The target is the chemotaxis protein CheW from Pyxidicoccus: MSVESTRQYLTHHICGERYALPLSRAREVLRYVPVTPVPGVPPSVRGVIHVRGRVVPVVDLAVRFGRPAHEPTPWTCFVLVEVDVEGEPAMLGMMVDSVDSVVELAAGDVLPPPPFGTAIRTEFLLGMSRHGDGILLLLDVDRVLAHHELMALGGLSAIEPGTQSASGPEKSASGDTPA

The starting design is a 72-residue minibinder: RKTSILYSGPDAHNRFEDYLVFAEQLGGDRFRLRFEKQDGTVVILDPSEITVEPLPDGRFILTFEEAAVLNR

The predicted pose of the binder on its target:
């Protein structure tokens, strides 16, 4: 067996199944804080949280996978990942049931996604791997959200705390009446 | 036998079937791990019992012998 590279993954749980994502995609892991709801977003987008003055939208992958919304527990975490929304980087909080460990997987140990038997649709997976006595489902964070969900995230990430509606008050001050 | 966890800051914790893990950074690359087992037992691992791997982005991977926790 000649495997010249391995990659590190962060394992976590969603709806009783064990998942992993590349460690390079996990920018930060935060314990649960109450999510501020936002109207008009897809159901999987629970709302926003504030991280060091930045607004970070939160996705509940259980809802994305057709399950009831997460009920927070002492183990609930947000895994912050960076995704691309129309060419702009945006930070996203993935709400997960718990975070476990860092594991190393050789590229040759990553198998195609299973065609059946998971709560998640296989189109959302990079693949699968055996680890210990179980199976890790390798999550593709770029595929788990539909286009309209990505667009909603982009809109939420553009909103900065304390700067909302800054452009609205200039009506009188701008007084200009272009022809 | 050995288990690794990610330390990205003081606000995170890791959960396993048999215990929770909380990491405390004591300064630099030195850590202490607190394990809370389901039966209420608390196990503390000192820095000498923890292997620390710094990551380029300022995070750490902390590795410990799981037997040292489970056999207490």
């Amino acid at each position: 067996m000649s495997v010249e590279s391995t990659r590190q993954y962060l394992t976590h749980h969603i709806c009783g199944e064990r998942y992993a994502l590349p460690l390079s995609r996990a920018r930060e892991v935060l314990r649960y804080v109450p999510v501020t709801p936002v109207p008009g977003v897809p159901p999987s987008v629970r709302g926003v949280i504030h991280v060091r003055g930045r607004v970070v939208p939160v996705v509940d992958l259980a809802v994305r996978f057709g399950r009831p919304a997460h009920e927070p527990t002492p183990w609930t975490c947000f895994v912050l990942v960076e995704v691309d929304v129309e060419g702009e980087p945006a930070m996203l909080g993935m709400m997960v049931d718990s975070v476990d460990s860092v594991v190393e997987l050789a590229a040759g140990d990553v198998l195609p996604p299973p065609p059946f038997g998971t709560a998640i649709r296989t189109e959302f997976l990079l693949g699968m791997s055996r680890h210990g006595d179980g199976i890790l489902l390798l999550l593709d964070v770029d595929r788990v959200l539909a286009h309209h969900e990505l667009m909603a995230l982009g809109g939420l990430s553009a909103i900065e705390p304390g700067t909302q509606s800054a452009s609205g008050p200039e009506k009188s001050a701008s007084g200009d009446t272009p022809a | 036998r050995k288990t690794s966890i990610l330390y990205s800051g003081p606000d995170a914790h890791n959960r396993f079937e048999d215990y929770l893990v909380f990491a405390e950074q004591l300064g630099g690359d030195r850590f202490r791990l607190r394990f809370e087992k389901q039966d209420g037992t608390v196990v503390i691992l000192d820095p000498s019992e923890i292997t620390v791997e710094p990551l380029p982005d300022g995070r750490f991977i902390l590795t410990f012998e799981e037997a040292a926790v489970l056999n207490r």

Every structure and effect described here is predicted, and none rests on measurement.

In round 1, the binder variant D11Y+R15M gives a loss in predicted affinity. In the starting design, binder D11 and R15 form backbone hydrogen bonds with target R31 and V99, respectively, and R15 also lies against target W75 and S98. The variant cannot be placed reliably on the target, and neither swap can be singled out. The starting design remains the incumbent.

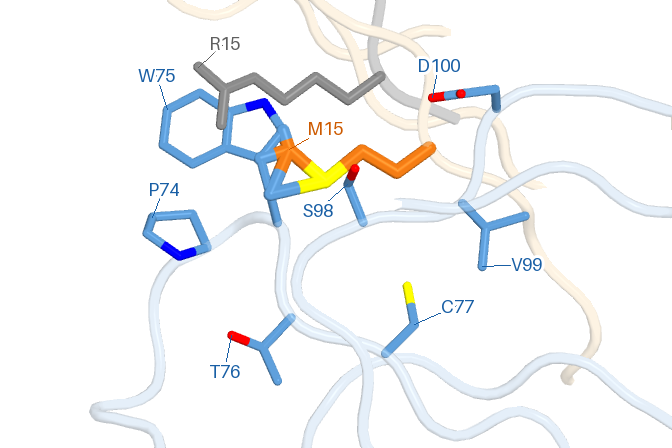
R15M near target W75, S98 and V99, with the old side chain in gray, the new one in orange and target residues in blue. The close-ups each come from a single predicted structure, whose polar contacts are dashed; the description keeps to bonds found in a majority of the models.

In round 2, the predicted affinity of E53M comes out far behind the incumbent's. Binder E53, a strand residue, only grazes target Q8, yet replacing its charge with a hydrophobic side chain leaves the binding mode uncertain. So marginal a contact does not explain the loss, and the swap is dropped.

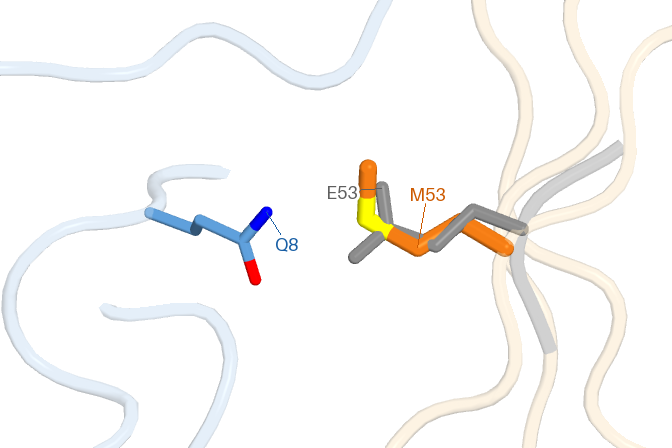
E53M beside target Q8.

For I5A+S8E, in round 3, the computed binding outlook is strongly negative. Binder I5, in the first strand, skims target D100 and V102, while loop residue S8 hydrogen-bonds to the backbone of target V29. The variant has no dependable docked structure and is discarded. Glutamate may fit poorly where a small hydroxyl meets the backbone, but its effect cannot be separated from that of I5A.

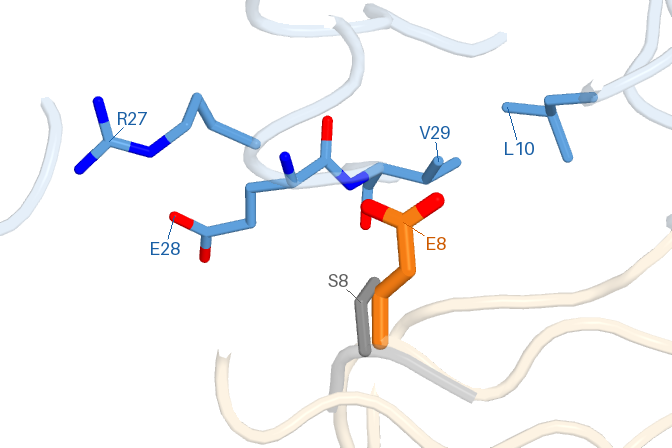
S8E, with the variant laid onto the earlier design's pose, near target R27, E28 and V29.

Round 4 tests D11L, which is predicted to make the binder stick less tightly. Leucine in this loop preserves the backbone hydrogen bond with target R31, so the contacts do not account for the decline. A polar side chain may be better suited beside the charged arginine. D11 stays.

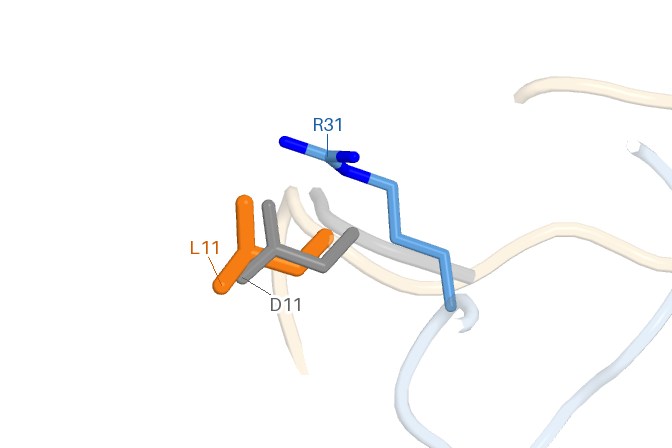
D11L beside target R31.

In round 5, I61A gives a large loss in predicted affinity. Binder I61, on a strand, lightly contacts target Q8, L23 and V102, and with alanine the complex is no longer well defined. The larger hydrophobic side chain may fill space at the interface or support the binder's own fold. The swap is rejected.

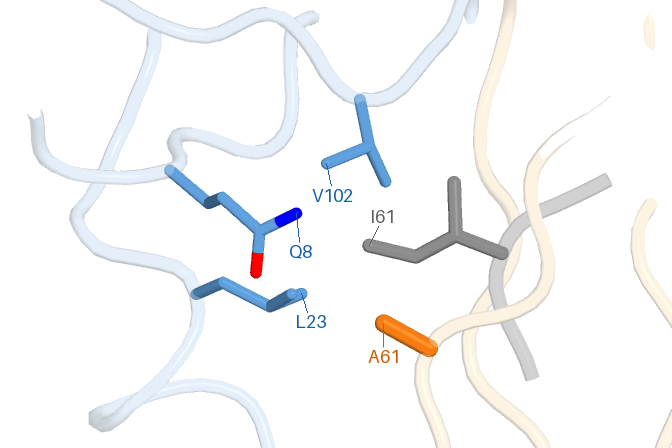
I61A near target Q8, L23 and V102.

In round 6, the predicted affinity of R1P comes out far ahead of the incumbent's. Neither arginine nor proline at the binder's N terminus contacts the target consistently, so the contacts offer no explanation. Removing a positive charge or restricting the chain end might help indirectly. The R1P variant becomes the incumbent.

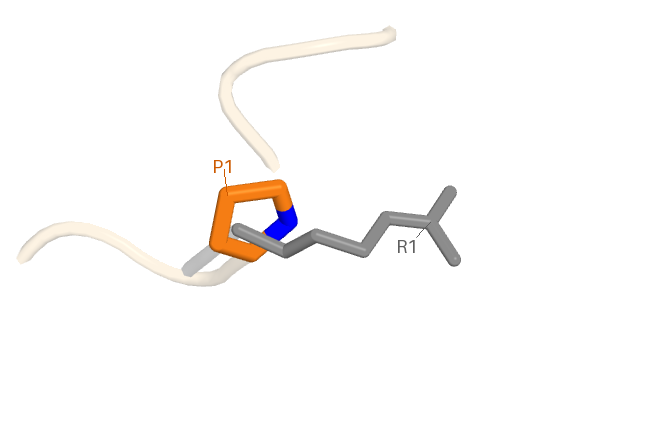
R1P, with no target residue close enough to be drawn.

For Q38R, in round 7, the modelled binding outlook is strongly negative. Binder Q38, in a loop, has no lasting target contact, whereas arginine reaches target W75, and binder H13 gains contact with target R31. However, binder L6 leaves target L10, and the hydrogen bonds from binder S8 and D11 to target V29 and R31 disappear. The new contacts appear to come at the expense of more useful ones, and Q38 is retained.

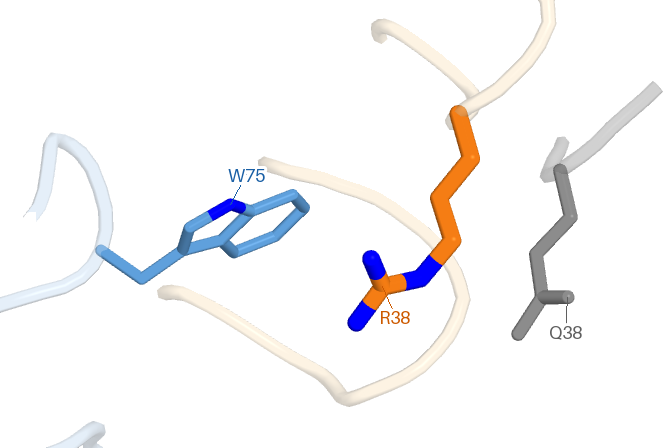
Q38R beside target W75.

Round 8 tests F16L, which is expected to make the binder hold on much less tightly. Binder F16, in the second strand, rests against target D100 and S101, while leucine reaches only D100. Binder H13 also trades contact with target W75 for R31. The broad aromatic ring may help seat this segment, and the incumbent keeps it.

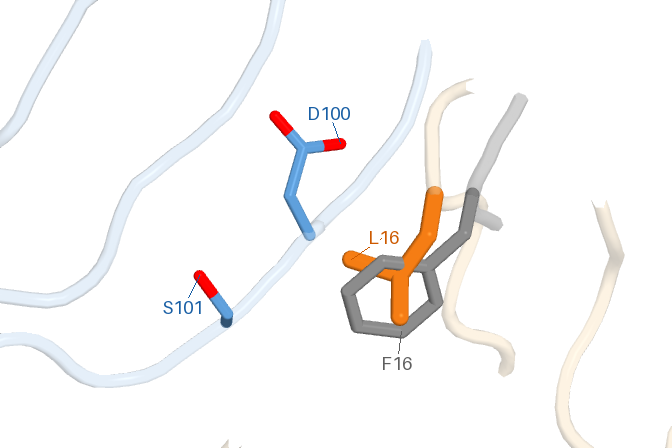
F16L beside target D100 and S101.

In round 9, I61H gives a steep loss in predicted affinity. Binder I61 sits against target L23 in the incumbent, but the histidine variant has no reliable placement and is set aside. Taken with I61A, this suggests that the position needs aliphatic character as well as bulk.

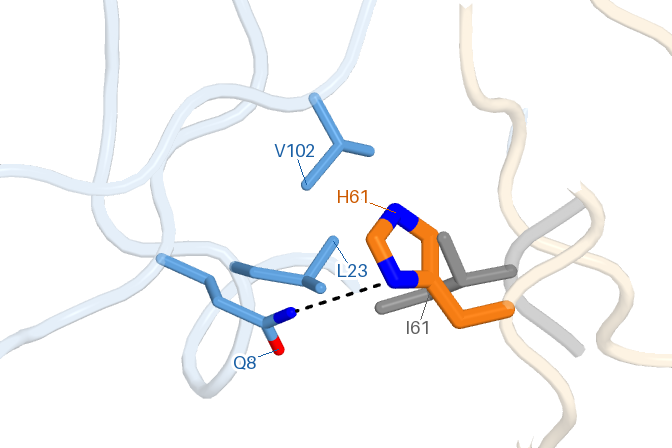
I61H near target Q8, L23 and V102.

In round 10, the predicted affinity of D11N+L20I comes out ahead of the incumbent's. Binder N11 keeps the backbone hydrogen bond with target R31, and I20, in the third strand, meets target W75 as leucine did. These conserved contacts do not reveal which swap helps, although a negative charge at position 11 appears dispensable. Both swaps are carried forward.

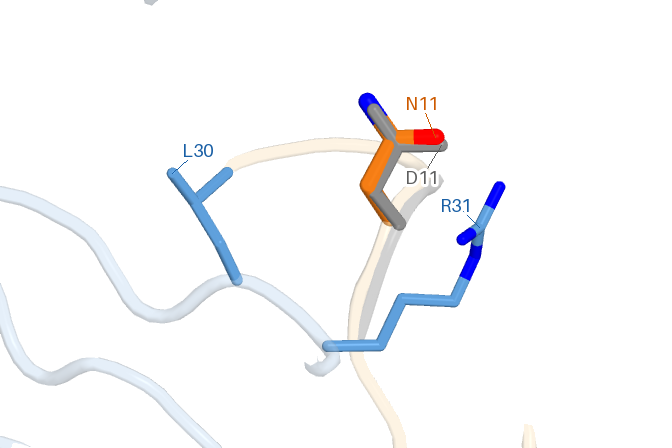
D11N near target L30 and R31.

For R15M alone, in round 11, the computed binding outlook is negative. Methionine retains the contacts with target W75 and S98 and the backbone bond with V99. Elsewhere, binder Q38 gains contact with target W75 as binder H13 loses it, and binder N14 and F16 no longer rest against target D100. Arginine may therefore help position its neighbours, and it stays.

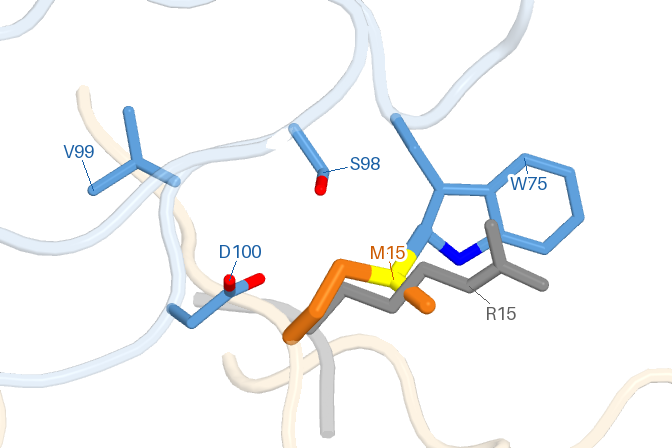
R15M near target W75, S98, V99 and D100.

Round 12 tests I5F+H13Y, which is predicted to loosen binding greatly. Binder F5 remains peripheral, brushing target S101 as well as D100 and V102. Binder H13, in a loop, lies against target R31, W75 and C77 and hydrogen-bonds to the P74 backbone. Tyrosine adds packing with P74 and a bond to the W75 backbone, but loses C77. It may be too large for this site, although I5F could equally be responsible. Neither swap is kept.

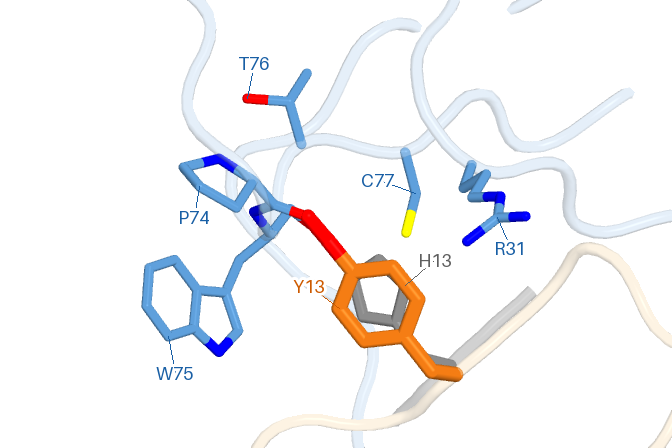
H13Y among target R31, P74, W75 and C77.

In round 13, H13L gives a gain in predicted affinity. Leucine keeps the contacts with target R31, W75 and C77 while giving up the hydrogen bond to P74. Binder Y19 gains a bond from its backbone to target W75, and binder I20 reaches target P74, while binder A12 and N14 release target V29 and D100, respectively. Hydrophobic fit at position 13 seems to matter more than hydrogen bonding. H13L joins the incumbent.

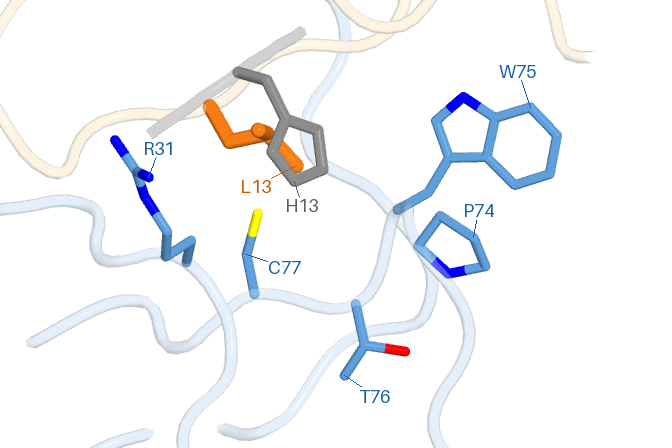
H13L among target R31, P74, W75 and C77.

In round 14, the predicted affinity of I61S comes out far behind the incumbent's. A small polar side chain replaces the isoleucine that meets target L23, and no trustworthy complex emerges. As with alanine and histidine, loss of hydrophobic packing is a plausible cause. I61 is retained.

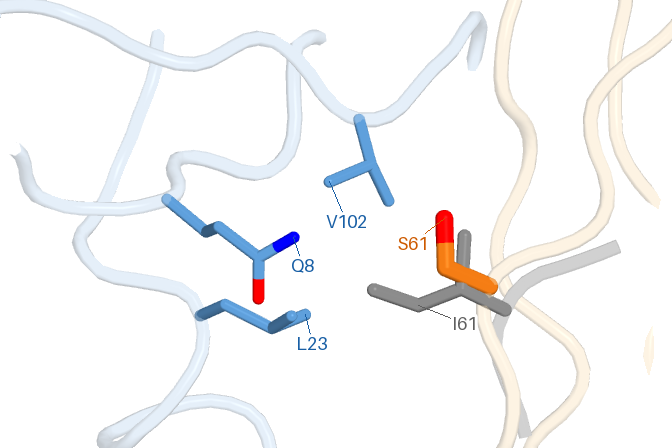
I61S near target Q8, L23 and V102.

For S8L, in round 15, the modelled binding outlook is strongly negative. Binder S8 contacts target E28 and hydrogen-bonds to the V29 backbone, whereas leucine merely leans on V29. Binder A12 gains contact with target L30 and R31, and binder R59 with target L23, but binder L13 loses target R31, W75 and C77. Exchanging the hydroxyl for bulk probably displaces the loop, and the swap is dropped.

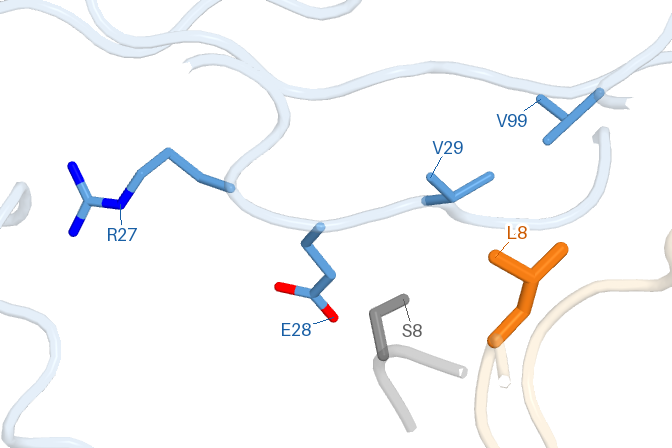
S8L near target R27, E28, V29 and V99.

The best design overall is R1P+D11N+H13L+L20I, which has a confidently modelled interface and is predicted to bind far better than the start: PKTSILYSGPNALNRFEDYIVFAEQLGGDRFRLRFEKQDGTVVILDPSEITVEPLPDGRFILTFEEAAVLNR

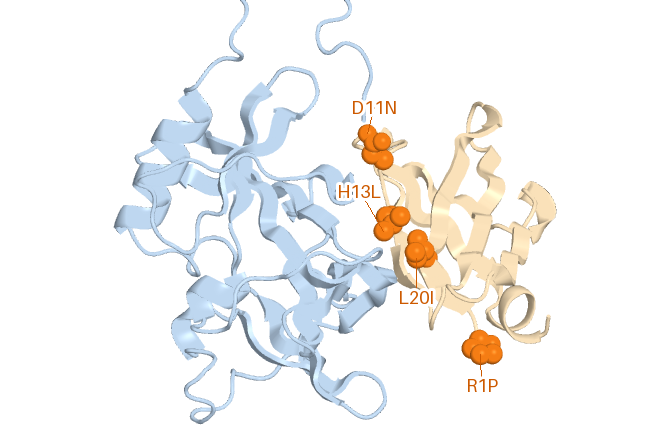
The final complex, with the target in pale blue, the binder in pale orange and side chains that differ from the start as orange spheres.

Against CheW, the predictions favor backbone hydrogen bonding supported by well-fitted hydrophobic side chains. Binder S4, N11 and R15 pair with the backbone of target V102, R31 and V99, respectively, and binder R59 bonds to the backbone of target L23 and A26. Binder L13, R15, Y19 and I20 gather around target W75, while binder L6 and I61 cover target L23.

Among the side chains tried, the predictions favor a small hydroxyl at binder position 8, a polar residue at 11, leucine at 13, arginine at 15, an aromatic ring at 16 and a bulky aliphatic residue at 61. Isoleucine at 20 is supported only together with N11, and P1 and E53 are preferred for reasons the contacts do not show. The predictions argue against bulk at 8, hydrophobic residues at 11, arginine at 38, and small or polar residues at 61. Added contacts alone are a poor guide to predicted affinity, especially when the binder loop spanning positions 8 to 13 loses its hold in exchange.